The target is a beta-lactamase-inhibitor-like PepSY-like domain-containing protein from Akkermansia: MNLRKKLAFAVMALAIPSSWADIPESSVSSAAVFAVKKAWPRAGFIEWELSGSGKLYEAEFNINGFEFDVKVDPEGKILRVKEEIAVSALPGPVRAAALKPYPGGRIKEAEKVTEGGVIRYKVEVVDHLDDYDVLLTPEGDILYVDH

The starting design is a 94-residue minibinder: SPPPLTKEELFARVREAAEVLVNEAYDEISKEEKDRMTEEVYQSAKAKVEARLAEKGITDVNDPATEREISAINSQALREGLKELAEKLEREAQ

Predicted starting complex, target first:
Amino acid sequence: MNLRKKLAFAVMALAIPSSWADIPESSVSSAAVFAVKKAWPRAGFIEWELSGSGKLYEAEFNINGFEFDVKVDPEGKILRVKEEIAVSALPGPVRAAALKPYPGGRIKEAEKVTEGGVIRYKVEVVDHLDDYDVLLTPEGDILYVDH
Amino acid sequence: SPPPLTKEELFARVREAAEVLVNEAYDEISKEEKDRMTEEVYQSAKAKVEARLAEKGITDVNDPATEREISAINSQALREGLKELAEKLEREAQ
Repeated sequence: MNLRKKLAFAVMALAIPSSWADIPESSVSSAAVFAVKKAWPRAGFIEWELSGSGKLYEAEFNINGFEFDVKVDPEGKILRVKEEIAVSALPGPVRAAALKPYPGGRIKEAEKVTEGGVIRYKVEVVDHLDDYDVLLTPEGDILYVDH
Repeated sequence: SPPPLTKEELFARVREAAEVLVNEAYDEISKEEKDRMTEEVYQSAKAKVEARLAEKGITDVNDPATEREISAINSQALREGLKELAEKLEREAQ
């Protein structure tokens, strides 16, 4: 598959959940397994998946009831961390900005996303019968809304 | 309350969102390719945002009454820009 065809497929995967099937930990590089377990020593059972391209790994686990999704390369470099957080742990500017467009809305779920040293928040807001996934900066700037 | 939103700051947010969306869609490519693709999505989305703001007569991006509408315009423009990139890449792969 050439790069352009692979890139077109990856965009379509953005509209479809990227998780296909778990792979056994024995199929994951030793460096990636070590890196994730070292960074999160309290992780219990880790579910491993190949990324859409098949070149990266995603590790899913829970700590204290909060979900983590960690993208890591075969050399053990942690590329992105998605961490479910309590709604009360959202920065004040983020909570306020997420709710402002939706009078009467409430925050159902919150996720902290760290990639390349940059932190962003994804907040699920429920307003009547609609769910909005709102992506924000730590300062409360709305970047993108998925409906 | 955050500082008044300038048009430059609005488009800086569109650029940051384009980067996030491209990173999510194309996480297995070089940074150089991601930067080029981000710029393509950004320029496409920016043009669409400008066109939609003009079409709707929105001249003050700071008006609280239009905040939700501007956010919706930005997000739709970004989705369309990303779709155009994907279609271009698919055509070039054939």

The site centres on a target strand carrying L143, Y144 and V145. Binder helix 1 lies against target L143, L135 and R120, while helix 3 covers target Y144 and V145 and reaches P101. A binder loop sits near target K55, L56 and K71.

All structures and outcomes here are computed predictions, not measurements. Each round edits the parent sequence, meaning the best binder so far.

## Round 1: D27P+S71I

Binder D27, in the loop, touches target L56 and forms a salt bridge with K71. Binder S71, on helix 3, only grazes target I142 and V145. Against the parent sequence, D27P+S71I likely wins on binding.

The proline keeps the L56 contact without the salt bridge, and the isoleucine rests against target P101, I142 and V145. Covering this nonpolar patch plausibly helps, though neither edit is isolated. Both carry forward.

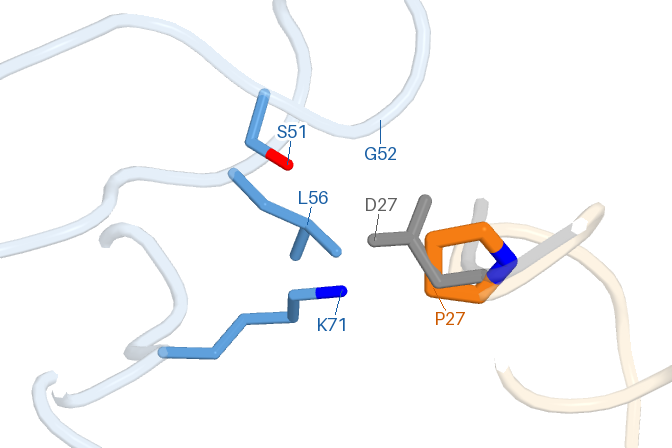
D27P near target L56 and K71, with the old side chain gray, the new one orange and target residues blue. Throughout, dashed lines are the polar contacts of just the one model drawn; the text counts only contacts that most of the models share.

## Round 2: E28W+R68H

Loop residue E28 hydrogen-bonds to target S53 and touches K55. On helix 3, R68 lies against target P101 and Y102 and hydrogen-bonds to Y132. Summary for E28W+R68H: a predicted setback.

The tryptophan retains only target K55, the histidine only P101, and the binder shifts. Both hydrogen bonds disappear, but the pair cannot show whether either loss matters.

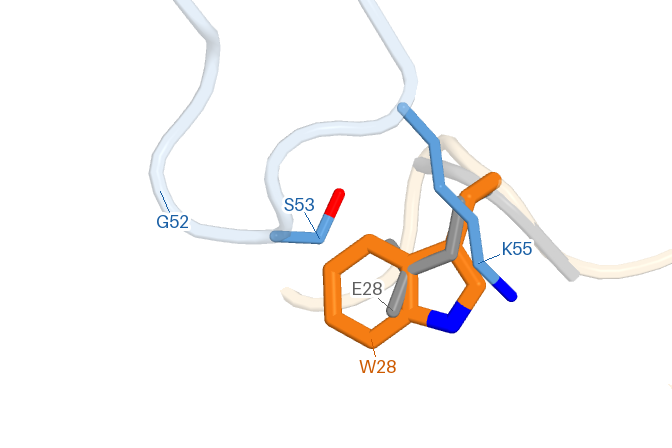
E28W beside target G52, S53 and K55.

## Round 3: E16D+N23T

On helix 1, E16 touches target L143 and forms a salt bridge with R120, while binder N23 just brushes target E115. Bottom line on E16D+N23T: much poorer predicted binding.

The aspartate keeps only L143, and the threonine remains marginal. Aspartate is one carbon shorter than glutamate and probably cannot reach target R120. A new salt bridge from binder E24 to target K82 does not rescue the variant.

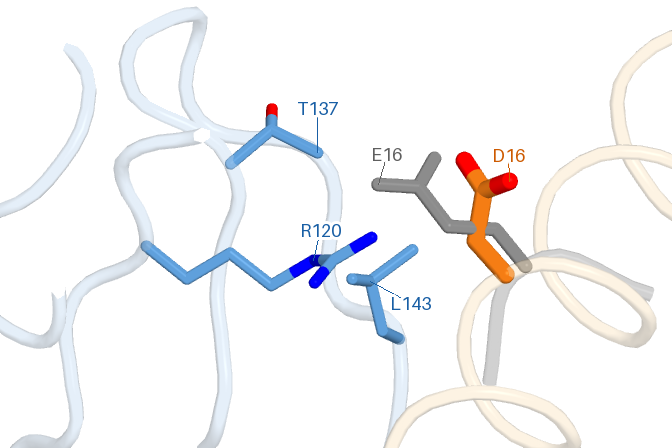
E16D with target R120, T137 and L143.

## Round 4: V20Y+R79W

V20, on helix 1, sits against target R120 and L135. R79, on helix 3, lies along target Y144 and hydrogen-bonds to it and to the V145 backbone. When V20Y+R79W is introduced into the parent sequence, predicted binding is greatly weakened.

The variant cannot be placed reliably on the target. Tyrosine may crowd the valine's space, or tryptophan may fail to replace arginine's hydrogen bonds.

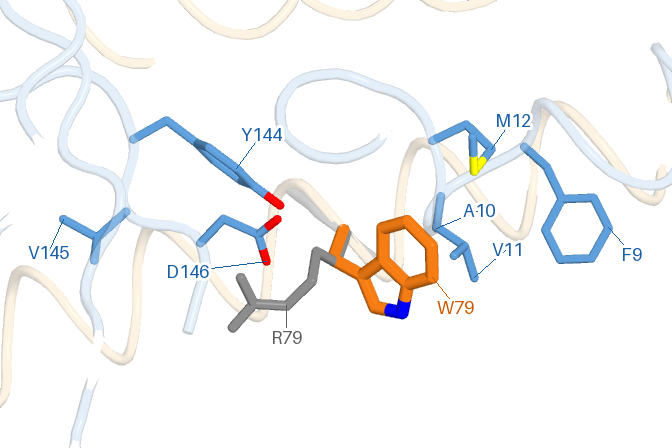
R79W laid onto the parent's pose, near target A10, Y144, V145 and D146.

## Round 5: A86V+E90Y

A86 and E90 lie late in helix 3, with no persistent target contact. Against the parent sequence, A86V+E90Y likely loses on binding.

The valine now meets target V11 and the tyrosine target L7, and the binder moves. These added nonpolar contacts may come at the expense of the fit elsewhere.

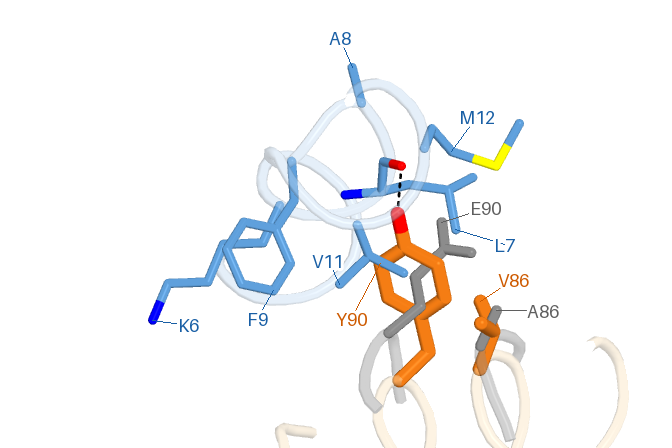
A86V and E90Y near target L7, A8 and V11.

## Round 6: P2Y+R68Y

P2, near the binder's N terminus, has no regular partner. R68 touches target P101 and Y102 and hydrogen-bonds to Y132. Summary for P2Y+R68Y: a large predicted setback.

No dependable binding arrangement emerges, so contacts cannot explain the result. A rigid ring may fit poorly at position 68, consistent with round 2, but both rounds include a second edit.

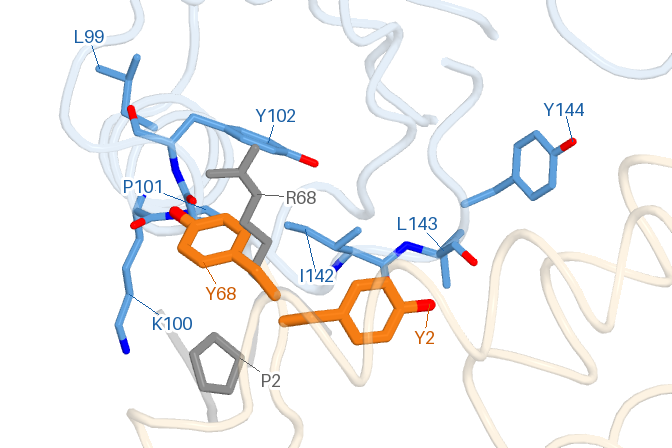
P2Y and R68Y laid onto the parent's pose, with target K100, P101 and Y102.

## Round 7: R13Y+I71L

R13, on helix 1, forms a salt bridge with target D141 and touches L143. Binder I71 covers target P101, I142 and V145. Bottom line on R13Y+I71L: far poorer binding is predicted.

The tyrosine keeps both neighbours, with a hydrogen bond replacing the salt bridge, while the leucine loses target V145. The binder shifts, and its E28 leaves target K55. Leucine's different branching may suit the patch less well, although the tyrosine's bulk could also be responsible.

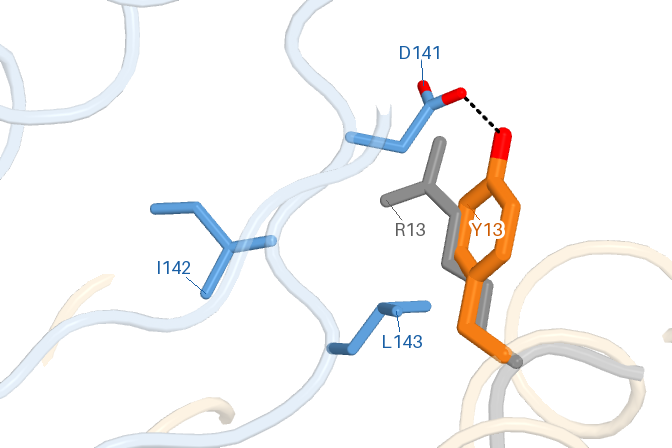
R13Y beside target D141, I142 and L143.

## Round 8: L21I+E24K

On helix 1, L21 contacts target L14 and Y144, and binder E24 forms a salt bridge with target R80. With L21I+E24K introduced into the parent sequence, modelled binding is sharply weakened.

The variant's position is uncertain. Lysine would put a positive charge beside target R80, making repulsion a reasonable suspect, but the changed shape at position 21 may contribute.

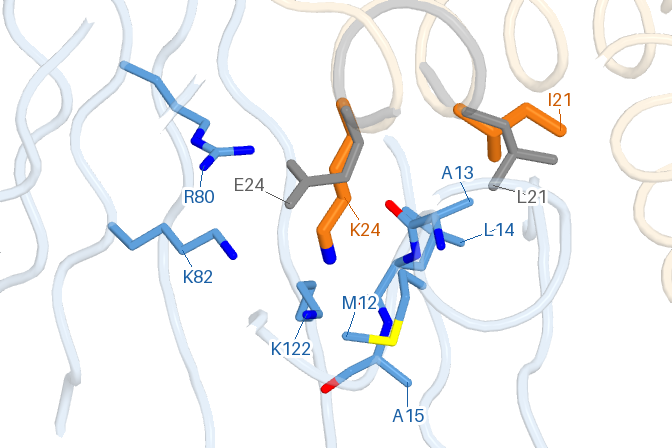
L21I and E24K laid onto the parent's pose, near target L14, R80 and K82.

## Round 9: R79G

Binder R79 rests on target Y144 and hydrogen-bonds to both that residue and the V145 backbone. Against the parent sequence, R79G likely loses on binding by a wide margin.

Glycine makes no lasting contact, and the binder repositions. This single edit shows that position 79 matters, probably through arginine's hold on the strand, though glycine may also loosen the helix.

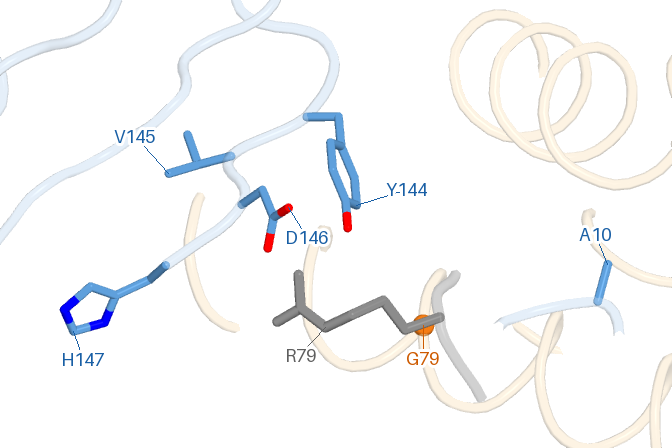
R79G with target Y144, V145 and D146.

## Round 10: E9K

E9 sits early in helix 1 and has no stable contact with the target. Summary for E9K: a predicted improvement.

The lysine only just reaches target D141, and the binder's placement changes. Swapping a negative charge for a positive one near this aspartate plausibly improves the electrostatics, even without a salt bridge. E9K joins the parent sequence.

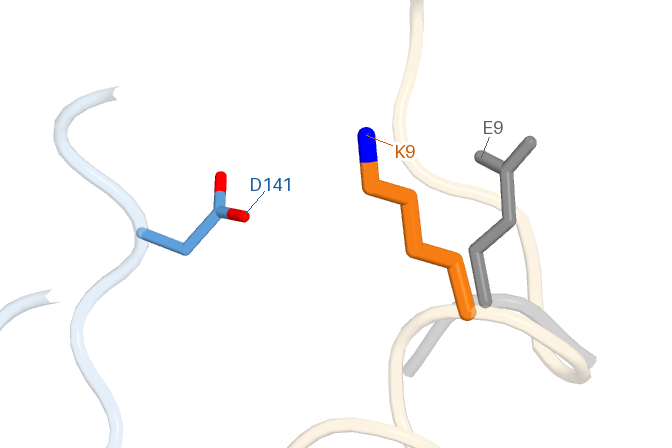
E9K near target D141.

## Round 11: I71H+L82A

On helix 3, I71 covers target P101, I142 and V145, while binder L82 touches target L14. Bottom line on I71H+L82A: much poorer computed binding.

In a shifted complex, the histidine merely skims target W20 and the alanine target A13. Binder E28 loses its hydrogen bonds to target S51 and S53, and binder R68 leaves target P101. Removing two hydrophobic side chains probably unseats helix 3.

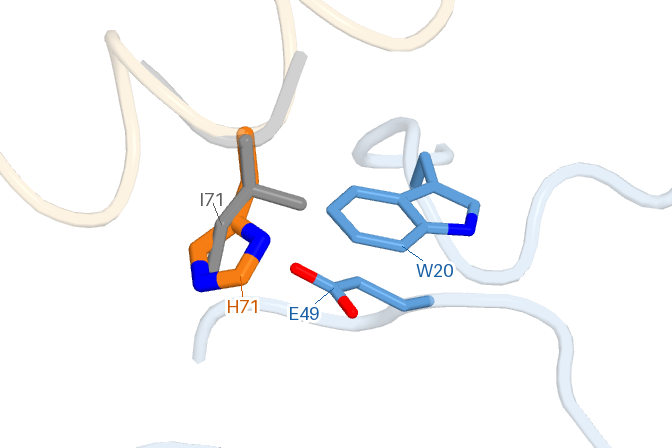
I71H near target W20 and E49, with the parent laid onto the new pose.

## Round 12: R68I

Binder R68 contacts target P101 and Y102 and hydrogen-bonds to Y132. When R68I enters the parent sequence, predicted binding is left essentially unchanged.

Isoleucine keeps only P101, while binder N23 settles against target E115. The hydrogen bond thus appears dispensable, so rounds 2 and 6 more likely reflect the rings at position 68 or the accompanying edits. The parent keeps R68.

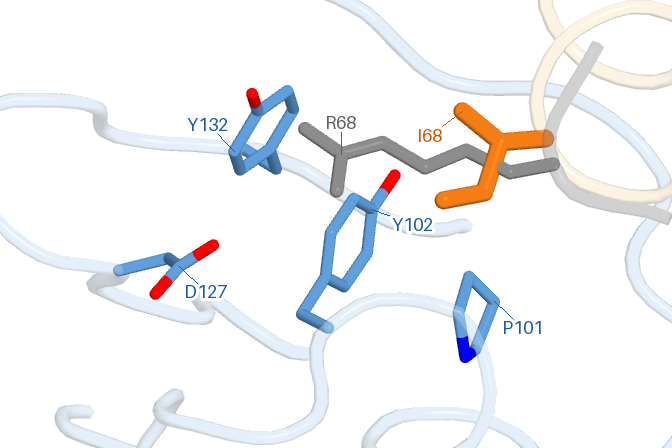
R68I with target P101, Y102 and Y132.

## Round 13: P27E+E28D

In the binder loop, P27 and E28 both touch target L56, and E28 hydrogen-bonds to target S51 and S53. Against the parent sequence, P27E+E28D likely ties on binding.

The new glutamate forms salt bridges with target K71 and R80. The aspartate keeps both hydrogen bonds and adds one to the S53 backbone. These polar gains may be offset by the lost L56 contacts and the cost of shedding water. Neither edit is kept.

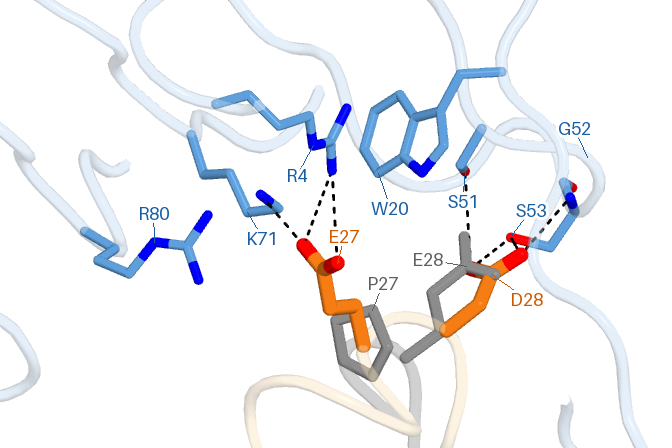
P27E and E28D among target S51, S53, K71 and R80.

## Round 14: E28R+S75T

Binder E28 touches target L56 and hydrogen-bonds to S51 and S53. On helix 3, S75 nestles against target Y144 and V145, hydrogen-bonding to the latter's backbone. Summary for E28R+S75T: a major predicted setback.

The arginine trades the serine bonds for a salt bridge with target E75, and the threonine keeps the backbone bond. The binder shifts: its R13 leaves target L143, its L78 leaves target Y144, and its R79 loses the Y144 hydrogen bond while pairing with target D146. Either the longer side chain or the extra methyl group may pry it out of place.

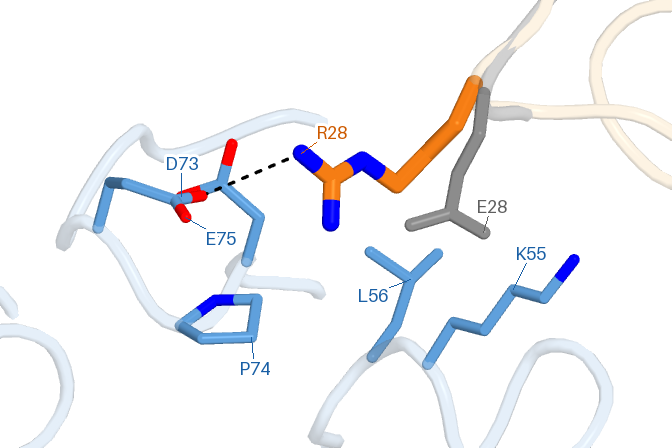
E28R near target K55, L56 and E75, with the parent laid onto the new pose.

## Round 15: I71F+R79I

Binder I71 lies on target P101, I142 and V145, and binder R79 hydrogen-bonds to target Y144 and V145. Bottom line on I71F+R79I: far poorer expected binding.

No trustworthy placement is found. Isoleucine's side chain cannot make arginine's hydrogen bonds, which fits round 9, and phenylalanine may be too large for the patch.

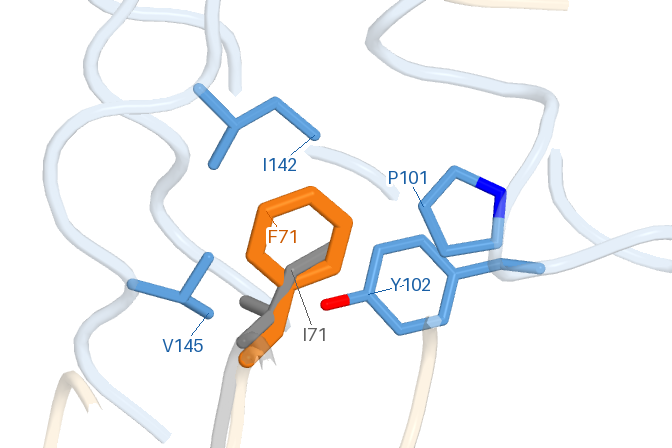
I71F laid onto the parent's pose, with target P101, Y102, I142 and V145.

## Round 16: L82Y

L82, on helix 3, leans on target L14. When L82Y is introduced, modelled binding stays about the same.

Tyrosine preserves that contact, suggesting there is room for a ring here. In the binder loop, P27 gains target K71, while E28 gains target G52 and loses its S51 hydrogen bond. The parent keeps L82.

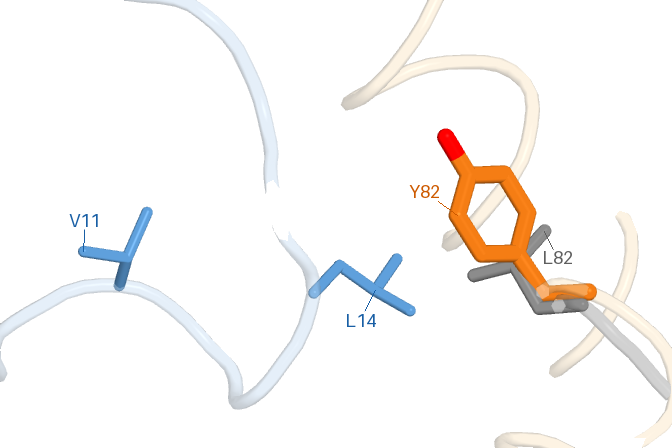
L82Y beside target V11 and L14.

## Round 17: I29Y+V61L

I29 and V61 occupy binder loops, and neither consistently touches the target in the parent. Against the parent sequence, I29Y+V61L likely wins on binding.

The new side chains also lack steady partners. Binder P27 gains target K71, and binder E28 gains target G52 while losing S51 and L56. Similar changes accompany the tie in round 16, so the contacts do not explain the gain. Both edits carry forward.

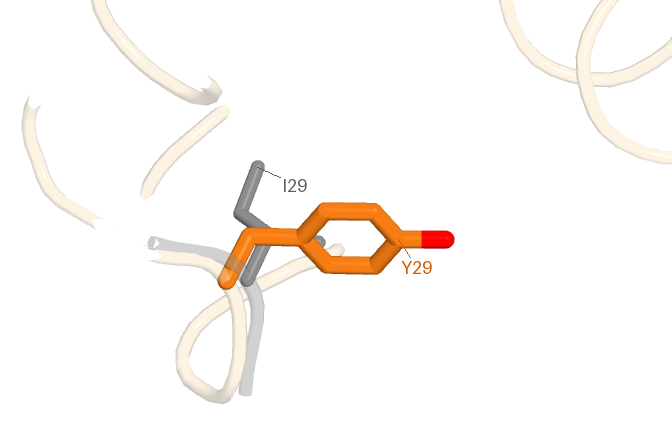
I29Y, with no target residue close enough to be drawn.

## Round 18: R13V

Binder R13 touches target L143 and forms a salt bridge with D141. Summary for R13V: a predicted neutral change.

Valine keeps only the L143 contact. The salt bridge therefore seems optional, at least with binder K9 present, and its loss is a weak explanation for round 7. The parent keeps R13.

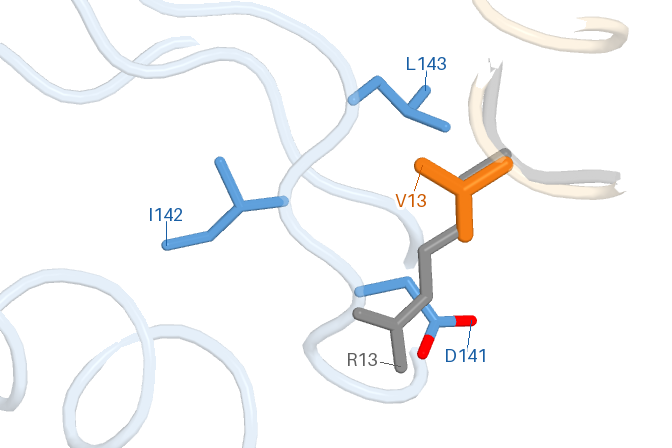
R13V beside target D141, I142 and L143.

## The best design and what the target wants

The best design is the round 17 variant, carrying E9K+D27P+I29Y+V61L+S71I: SPPPLTKEKLFARVREAAEVLVNEAYPEYSKEEKDRMTEEVYQSAKAKVEARLAEKGITDLNDPATEREIIAINSQALREGLKELAEKLEREAQ

It is predicted to bind far better than the start, and its interface is modelled with confidence.

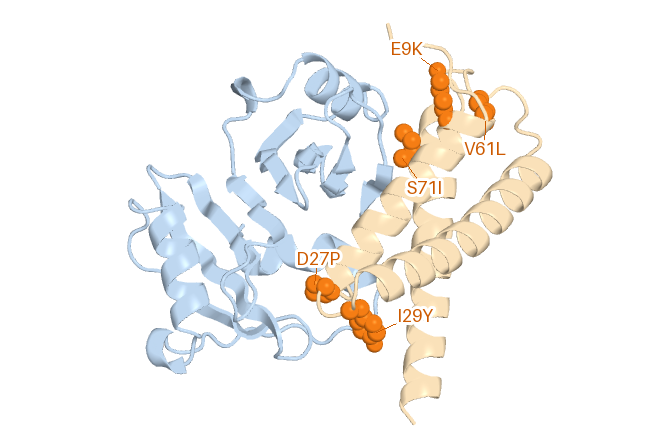
The final complex, with the target pale blue, the binder pale orange and side chains that differ from the start as orange spheres.

The predictions favor a binder that holds the target strand from L143 to V145 with two helices. On helix 3, they favor isoleucine at 71 over target P101, I142 and V145, a small hydrogen-bonding serine at 75, and arginine at 79 to engage target Y144 and the V145 backbone. Of these, only position 79 is tested alone.

On helix 1, they favor lysine over glutamate at 9, near target D141. Paired edits also support keeping glutamates at 16 and 24, facing target R120 and R80, and the nonpolar valine and leucine at 20 and 21.

There is more freedom at the edges, where valine at 13, isoleucine at 68, tyrosine at 82 and an acidic pair at 27 and 28 are each tolerated. The predictions disfavor removing the side chain at 79, along with variants that reshape 71, shorten 16, reverse the charge at 24 or 28, or put rings at 13, 20, 28 or 68. Additional contacts alone are not enough to improve predicted binding.